Student: The target is a phage tail assembly protein from Betaproteobacteria: MTKITLKKPIKTPSGEVKAITLTREPTRRDLKAAQQITSNEEDQVWHMICSLSAEKLTIEDTEELTLADMRQVMDTFRKVSGLGD

The starting nanobody, numbered sequentially like the target, is: DVQLVESGGGLVQPGGSLRLSCAASGRTLFLYDTGWFRQAPGKEREFVVAILADDRTYDAVSLEGRFTISRDNAKNTVYLQINSLRPEDTAVYYCASRFGLRATIEAFLRRISYWGQGTLVTVSS

Here is the predicted structure of the unmutated complex.
């Protein structure tokens, strides 16, 4: 659905990732699944982002994002989820 | 798992200026709504100023714009600049933060997740 082109591609075990594509809107089920993994609100969001990604990112992959790309991804997630509206 | 440590408090004269710092560890504050509250002796804690995750800022109208907030993302630190200090500004100043998914002032004021220990500002008469 929405593609975020990274300013700095990240390296993963499966190769270089140049974009993060959020394939659908998150649902309440996605949130509940994330809440079962962690009680930390920020981590819940990263888990949802990874689950929605076409690139099949892991949480560890997200640690390689620059701060600028981290902000870009989070801003896009807020728009896709409707939480920023 | 966010720790907030305030610094920069002290004794100042009326009309002076002071900058408080809130250093954060554990998480990067630029995804967080962060702000300052204060509590004067015998009074309830009150909102002073906030900077939201989307960089918007809000201040309490009663403070007449004398309080300015900023964020240094590289240092993971939020600053409170206090100008034209008055004796009634004497208080313990607290840094406060929450994850800024909605990034609205209403959400920030409704629920704070992390508090610092506070730093005392004393304005002598």
């Amino acid at each position: 659905m929405t593609k975020i082109t990274l300013k700095k591609p990240i390296k993963t075990p499966s190769g270089e990732v140049k974009a993060i594509t959020l394939t659908r809107e998150p649902t309440r089920r996605d949130l509940k699944a994330a809440q079962q993994i962690t009680s930390n609100e920020e981590d819940q969001v990263w888990h949802m982002i990874c689950s929605l990604s076409a690139e099949k990112l892991t949480i560890e992959d997200t640690e390689e994002l620059t701060l600028a790309d981290m902000r870009q991804v989070m801003d896009t997630f807020r728009k896709v989820s409707g939480l920023g509206d | 798992d966010v720790q907030l440590v305030e610094s920069g408090g002290g004794l100042v004269q009326p009309g002076g200026s002071l900058r408080l710092s809130c250093a954060a560890s554990g998480r990067t504050l630029f995804l967080y709504d962060t702000g300052w509250f204060r509590q004067a002796p015998g009074k309830e804690r009150e909102f002073v100023v906030a900077i939201l995750a989307d960089d918007r800022t809000y201040d309490a109208v009663s403070l007449e714009g004398r309080f300015t907030i900023s964020r240094d993302n590289a240092k993971n630190t939020v600053y409170l600049q206090i100008n034209s200090l008055r004796p009634e500004d004497t208080a313990v100043y607290y840094c406060a933060s929450r994850f800024g998914l909605r990034a609205t002032i209403e959400a920030f004021l409704r629920r704070i997740s992390y508090w610092g220990q506070g730093t005392l500002v004393t304005v002598s008469s």

All structures and changes in binding here come from computation, not measurement.

Is valine in place of the binder's Leu31 deleterious to binding?

Tutor: No, it is predicted to be neutral. Both side chains rest against the target's Met70 and Met74, so a smaller hydrophobic residue seems sufficient at this CDR1 position. The parent keeps leucine.

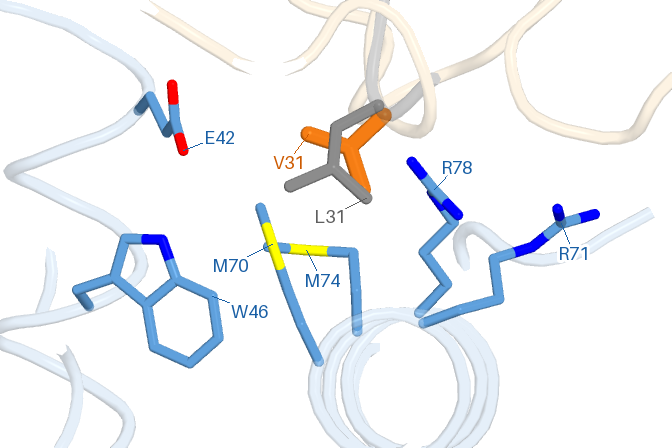
Valine (orange) in place of Leu31 (gray), with target residues including Met70 and Met74 in blue. Here and below, any dashes link polar atoms that lie close in one sampled model; a bond that most other predictions lack is treated as absent in the text.

Student: Does tyrosine in place of Asp54, in CDR2, reduce the binder's affinity?

Tutor: No, predicted affinity stays about level. Aspartate grazes the target's Arg71, while tyrosine lies against its Asp75 and Arg78. Losses elsewhere, including a backbone hydrogen bond to target Arg71, may offset that gain. Asp54 stays.

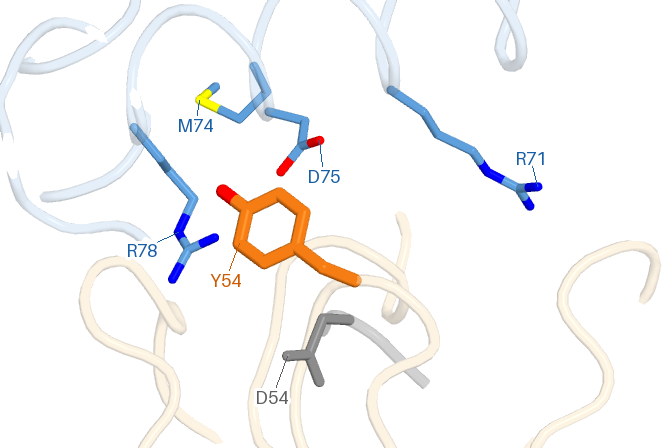
Tyrosine in place of Asp54, with target Arg71, Asp75 and Arg78.

Student: Does binding survive glutamate in place of Arg111, in CDR3?

Tutor: Yes, essentially intact in the model. Arginine forms a salt bridge with target Glu41, whereas glutamate makes no lasting contact, so that bridge appears dispensable. The parent is unchanged.

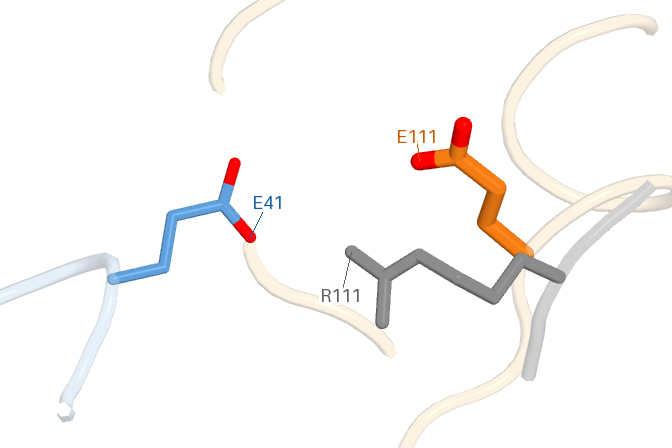
Glutamate in place of Arg111, with target Glu41.

Student: How does tyrosine in place of Leu101, in CDR3, affect the bound state?

Tutor: Its computed stability hardly changes. Leucine nestles among the target's hydrophobic Val45, Phe77 and Leu83. Tyrosine loses Phe77 but adds a backbone hydrogen bond to target Arg78, apparently an even trade. Leucine remains.

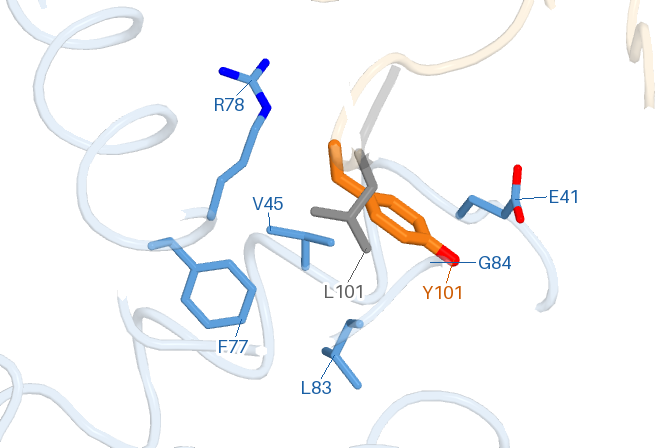
Tyrosine in place of Leu101, with target Val45, Phe77, Arg78 and Leu83.

Student: Is asparagine in place of Asp33, in CDR1, deleterious?

Tutor: No, it is predicted to be advantageous, and this variant becomes the parent. Neither residue steadily touches the target, but the binder's Arg98 gains a salt bridge with target Glu41, and its Arg102 meets target Leu83. Removing the charge may help indirectly, by letting CDR3 settle differently.

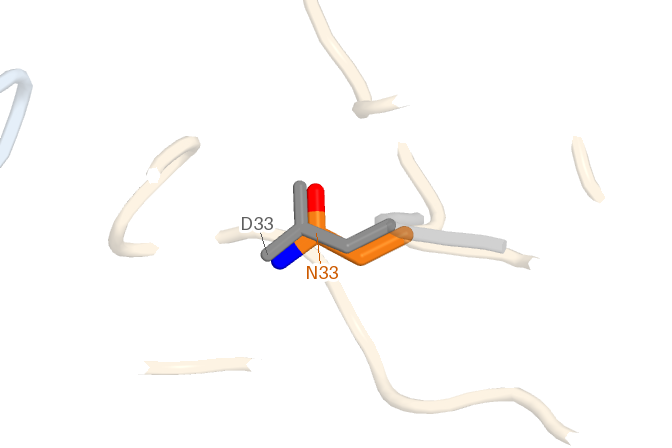
Asparagine in place of Asp33, with no target residue close enough to show.

Student: Does arginine in place of Tyr32, in CDR1, reduce affinity?

Tutor: Yes, predicted affinity falls sharply. Tyrosine lies against target Glu42 and hydrogen-bonds to it. Arginine might seem a natural partner for glutamate, but this variant cannot be placed reliably on the target. The ring's fit probably matters, and Tyr32 stays.

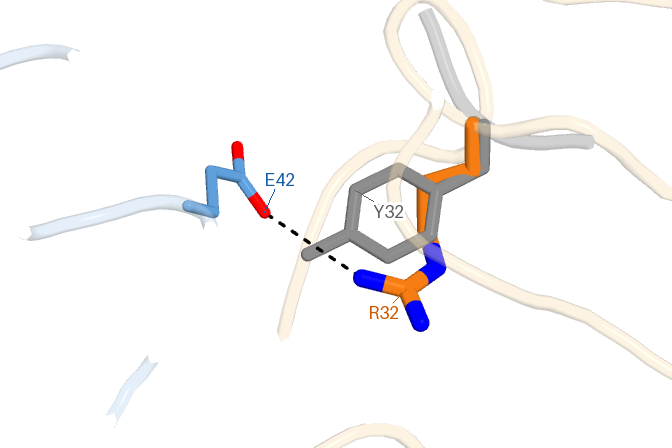
Arginine in place of Tyr32, with target Glu42.

Student: Does binding survive methionine in place of the binder's Leu101?

Tutor: Yes, it is expected to hold. Methionine loses target Phe77 but preserves the contacts with Val45 and Leu83 and the backbone hydrogen bond to Arg78, which this parent also makes. The patch seems to accept various bulky, largely nonpolar side chains. Leucine is retained.

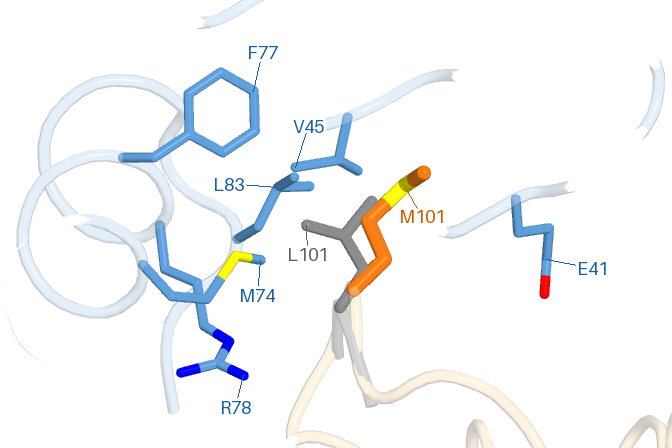
Methionine in place of Leu101, with target Val45, Phe77 and Leu83.

Student: How would you characterise the impact of leucine in place of Ala103, in CDR3?

Tutor: The modelled bound state is stabilised. Alanine has no steady contact, while leucine leans on target Arg78, plausibly along the nonpolar stretch of its side chain. Although binder Arg102 loses its packing against target Leu83, this variant becomes the parent.

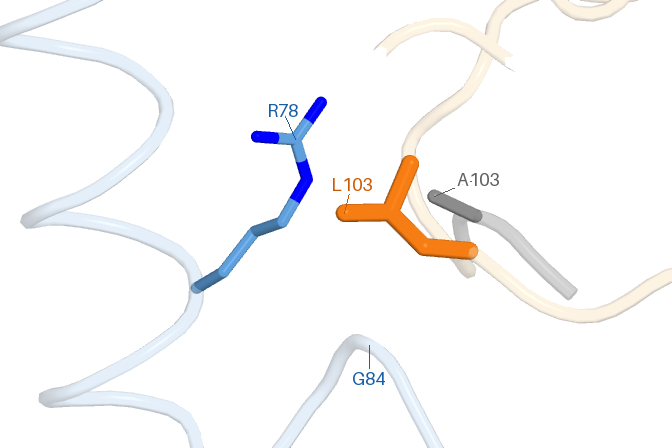
Leucine in place of Ala103, with target Arg78 and Gly84.

Student: Is aspartate in place of that new Leu103 deleterious?

Tutor: Yes, severely so in the prediction. A salt bridge with target Arg78 replaces the packing, and binder Asp55 loses its bridge to target Arg71. The new charge pair may not repay those losses and the cost of stripping water from aspartate. Leu103 stays.

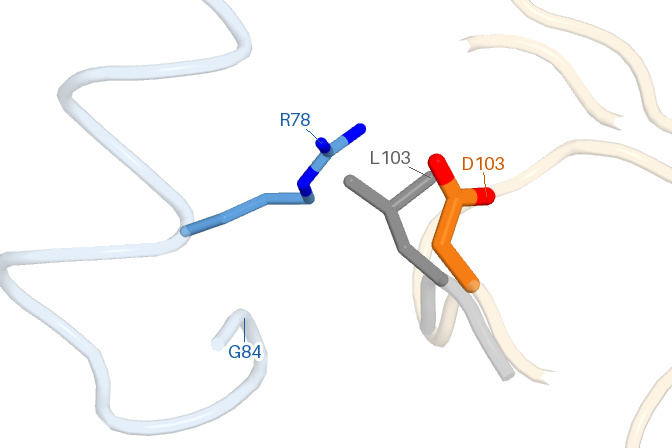
Aspartate in place of Leu103, with target Arg78 and Gly84.

Student: Does glutamine in place of the binder's Arg111 reduce affinity?

Tutor: No, computed affinity is much the same. The salt bridge to target Glu41 again disappears without evident cost, perhaps because binder Arg98 also pairs with that residue. The parent keeps arginine.

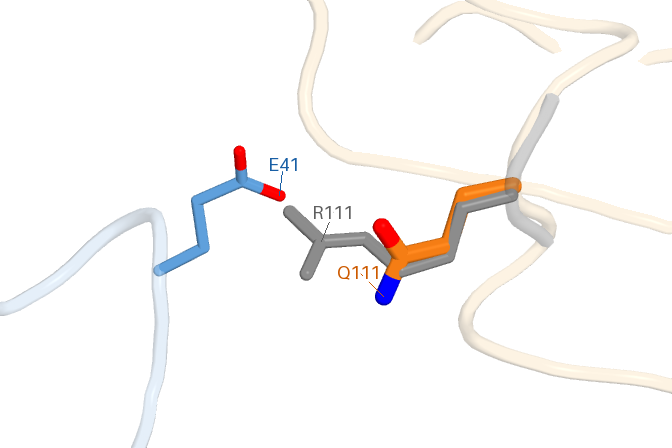
Glutamine in place of Arg111, with target Glu41.

Student: Does binding survive aspartate in place of Ser113, in CDR3?

Tutor: Yes, it is predicted to stay intact. Serine only brushes target Glu41. Aspartate puts a like charge nearby, but water or neighbouring arginines may soften the repulsion. The mutation is not adopted.

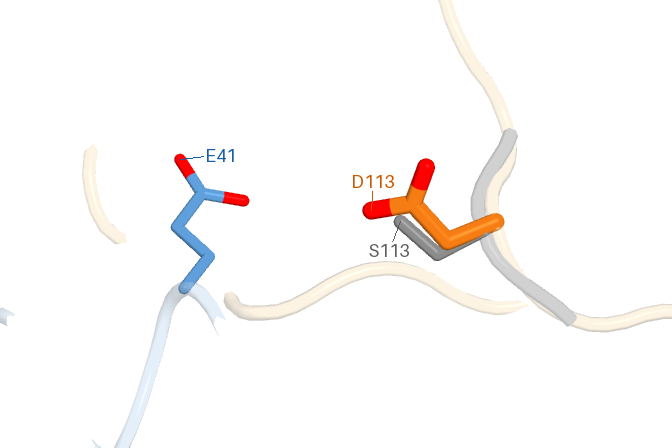
Aspartate in place of Ser113, with target Glu41.

Student: What happens to the bound state when the binder has serine in place of Leu31, tyrosine in place of Leu101, alanine in place of Thr104 and valine in place of Ser113?

Tutor: It is greatly destabilised in the model, so the parent stands. Leu31 sits against target Met70, Arg71 and Met74, whereas serine scarcely reaches Met70. Tyr101 loses target Phe77 and the backbone hydrogen bond to Arg78, while positions 104 and 113 remain peripheral. Since Tyr101 alone is neutral in an earlier parent, Ser31 is the likeliest cause, though it is not isolated.

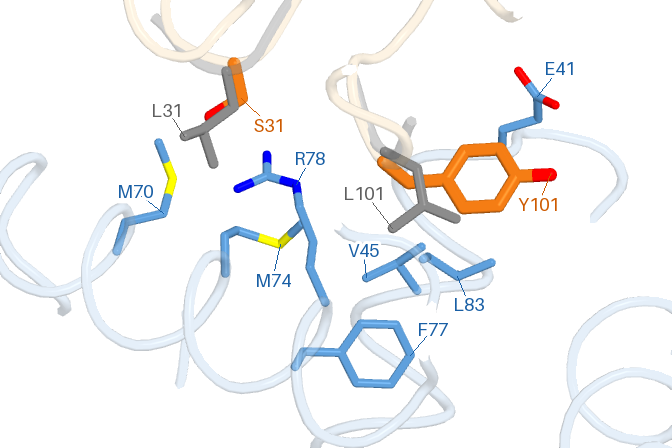
Tyrosine in place of Leu101 and serine in place of Leu31, with target Val45, Met70, Met74 and Phe77.

Student: Is arginine in place of the binder's Leu31 deleterious?

Tutor: Yes, predicted binding is far weaker. Arginine still reaches the target's Met70 and Met74, but brings positive charge close to its Arg71 and Arg78. A hydrophobic patch flanked by arginines is probably a poor home for another one. Leu31 remains.

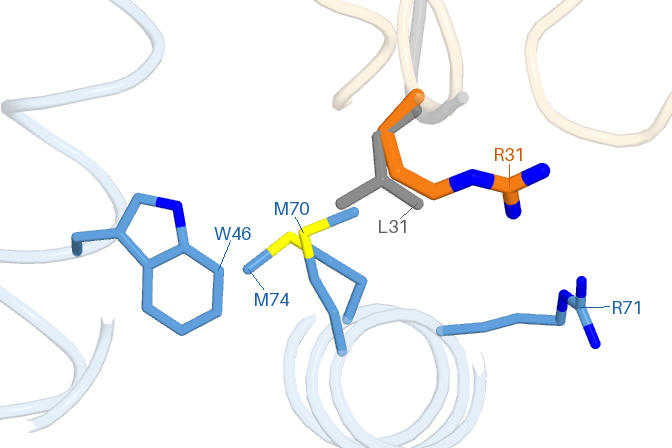
Arginine in place of Leu31, with target Met70, Arg71 and Met74.

Student: Does asparagine in place of Phe30, in CDR1, reduce affinity?

Tutor: No, it leaves expected affinity about as it is. Phenylalanine contacts target Leu67 and Arg71. Asparagine keeps Leu67 and hydrogen-bonds to its backbone, and binder Thr28 also meets Leu67, which may compensate for the missing ring. The parent is unchanged.

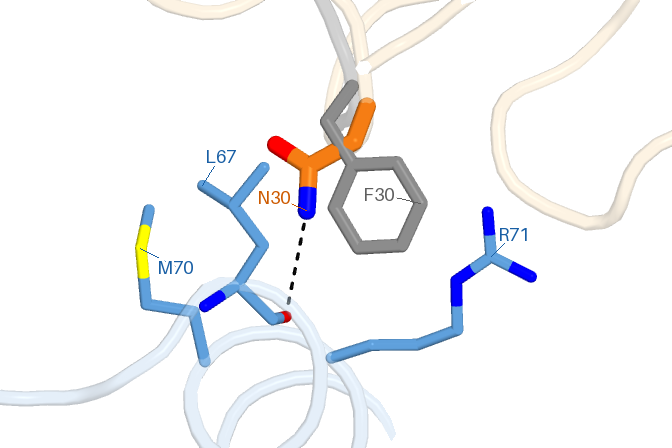
Asparagine in place of Phe30, with target Leu67, Met70 and Arg71.

Student: Does binding survive arginine in place of Thr104, in CDR3?

Tutor: Yes, with little computed change. Threonine skims target Asp85, and arginine finds no stable partner despite the opposite charge. Thr104 stays.

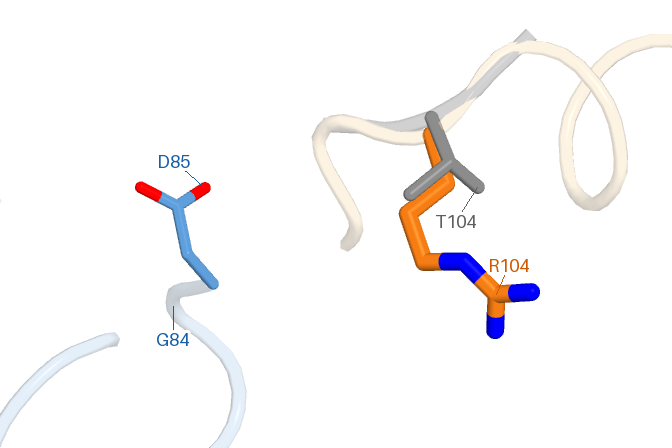
Arginine in place of Thr104, with target Gly84 and Asp85.

Student: How does the bound state respond when the binder has isoleucine in place of Phe30, leucine in place of Ile105, aspartate in place of Glu106 and glutamate in place of Arg110?

Tutor: It is predicted to be stabilised, and all four mutations carry forward. Ile30 keeps target Arg71 but gives up Leu67, which binder Thr28 now contacts. Binder Leu103 gains a hydrogen bond between its backbone and that of target Gly84. The three mutated CDR3 positions have no steady target contact before or after, and no single mutation can be credited.

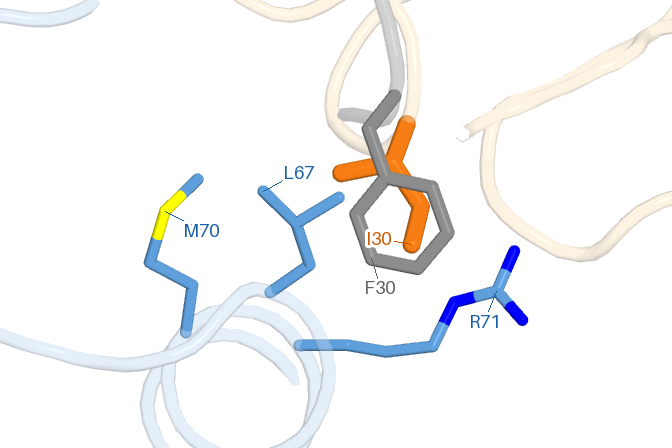
Isoleucine in place of Phe30, with target Leu67, Met70 and Arg71.

Student: Is it deleterious to give the binder proline in place of Thr28, glycine in place of Leu31, lysine in place of Arg56 and phenylalanine in place of Arg102?

Tutor: Yes, modelled binding weakens, and the parent is kept. In CDR1, Pro28 holds target Leu67 but loses Met70, and Gly31 gives up nearly all of leucine's contact with Met70 and Met74. In CDR3, Phe102 meets target Leu83 more fully, but the bonds from Leu103 to target Gly84 and from Arg111 to target Glu41 vanish. Position 56, in CDR2, stays out of contact. Losing Leu31 plausibly contributes, though the effects cannot be separated.

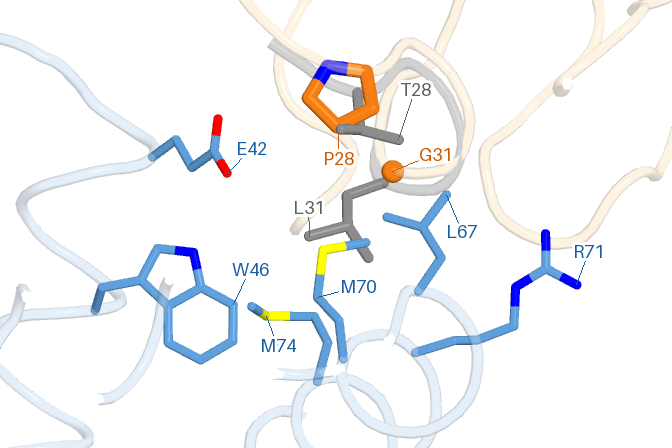
Glycine in place of Leu31 and proline in place of Thr28, with target Leu67, Met70 and Met74.

Student: Which design is best overall?

Tutor: The one carrying Ile30, Asn33, Leu103, Leu105, Asp106 and Glu110. Its interface is confidently modelled, and it is predicted to bind far better than the starting nanobody: DVQLVESGGGLVQPGGSLRLSCAASGRTLILYNTGWFRQAPGKEREFVVAILADDRTYDAVSLEGRFTISRDNAKNTVYLQINSLRPEDTAVYYCASRFGLRLTLDAFLERISYWGQGTLVTVSS

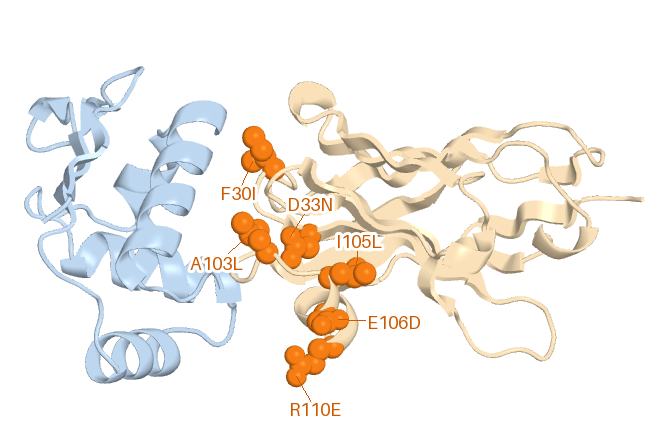
The final complex, with the target pale blue, the binder pale orange and the side chains that differ from the start as orange spheres.

Student: What does this target want from a binder?

Tutor: The predictions favor hydrophobic contact from both CDR1 and CDR3. In CDR1, that means leucine or valine at 31 against target Met70 and Met74, alongside tyrosine at 32 for target Glu42 and asparagine over aspartate at 33. In CDR3, they favor leucine, methionine or tyrosine at 101 against target Val45 and Leu83, and leucine at 103 against target Arg78.

The binder's Phe99 also lies against target Val45 and Met74, its Arg27 pairs with target Glu42 and Asp43, and its Asp55 pairs with target Arg71, though no variant mutates these three. Binder positions 30, 54, 104, 111 and 113 appear more forgiving.

The predictions argue against arginine at binder positions 31 or 32, aspartate at 103, and probably serine or glycine at 31. They favor preserving close packing over adding a charge merely because an opposite one lies nearby.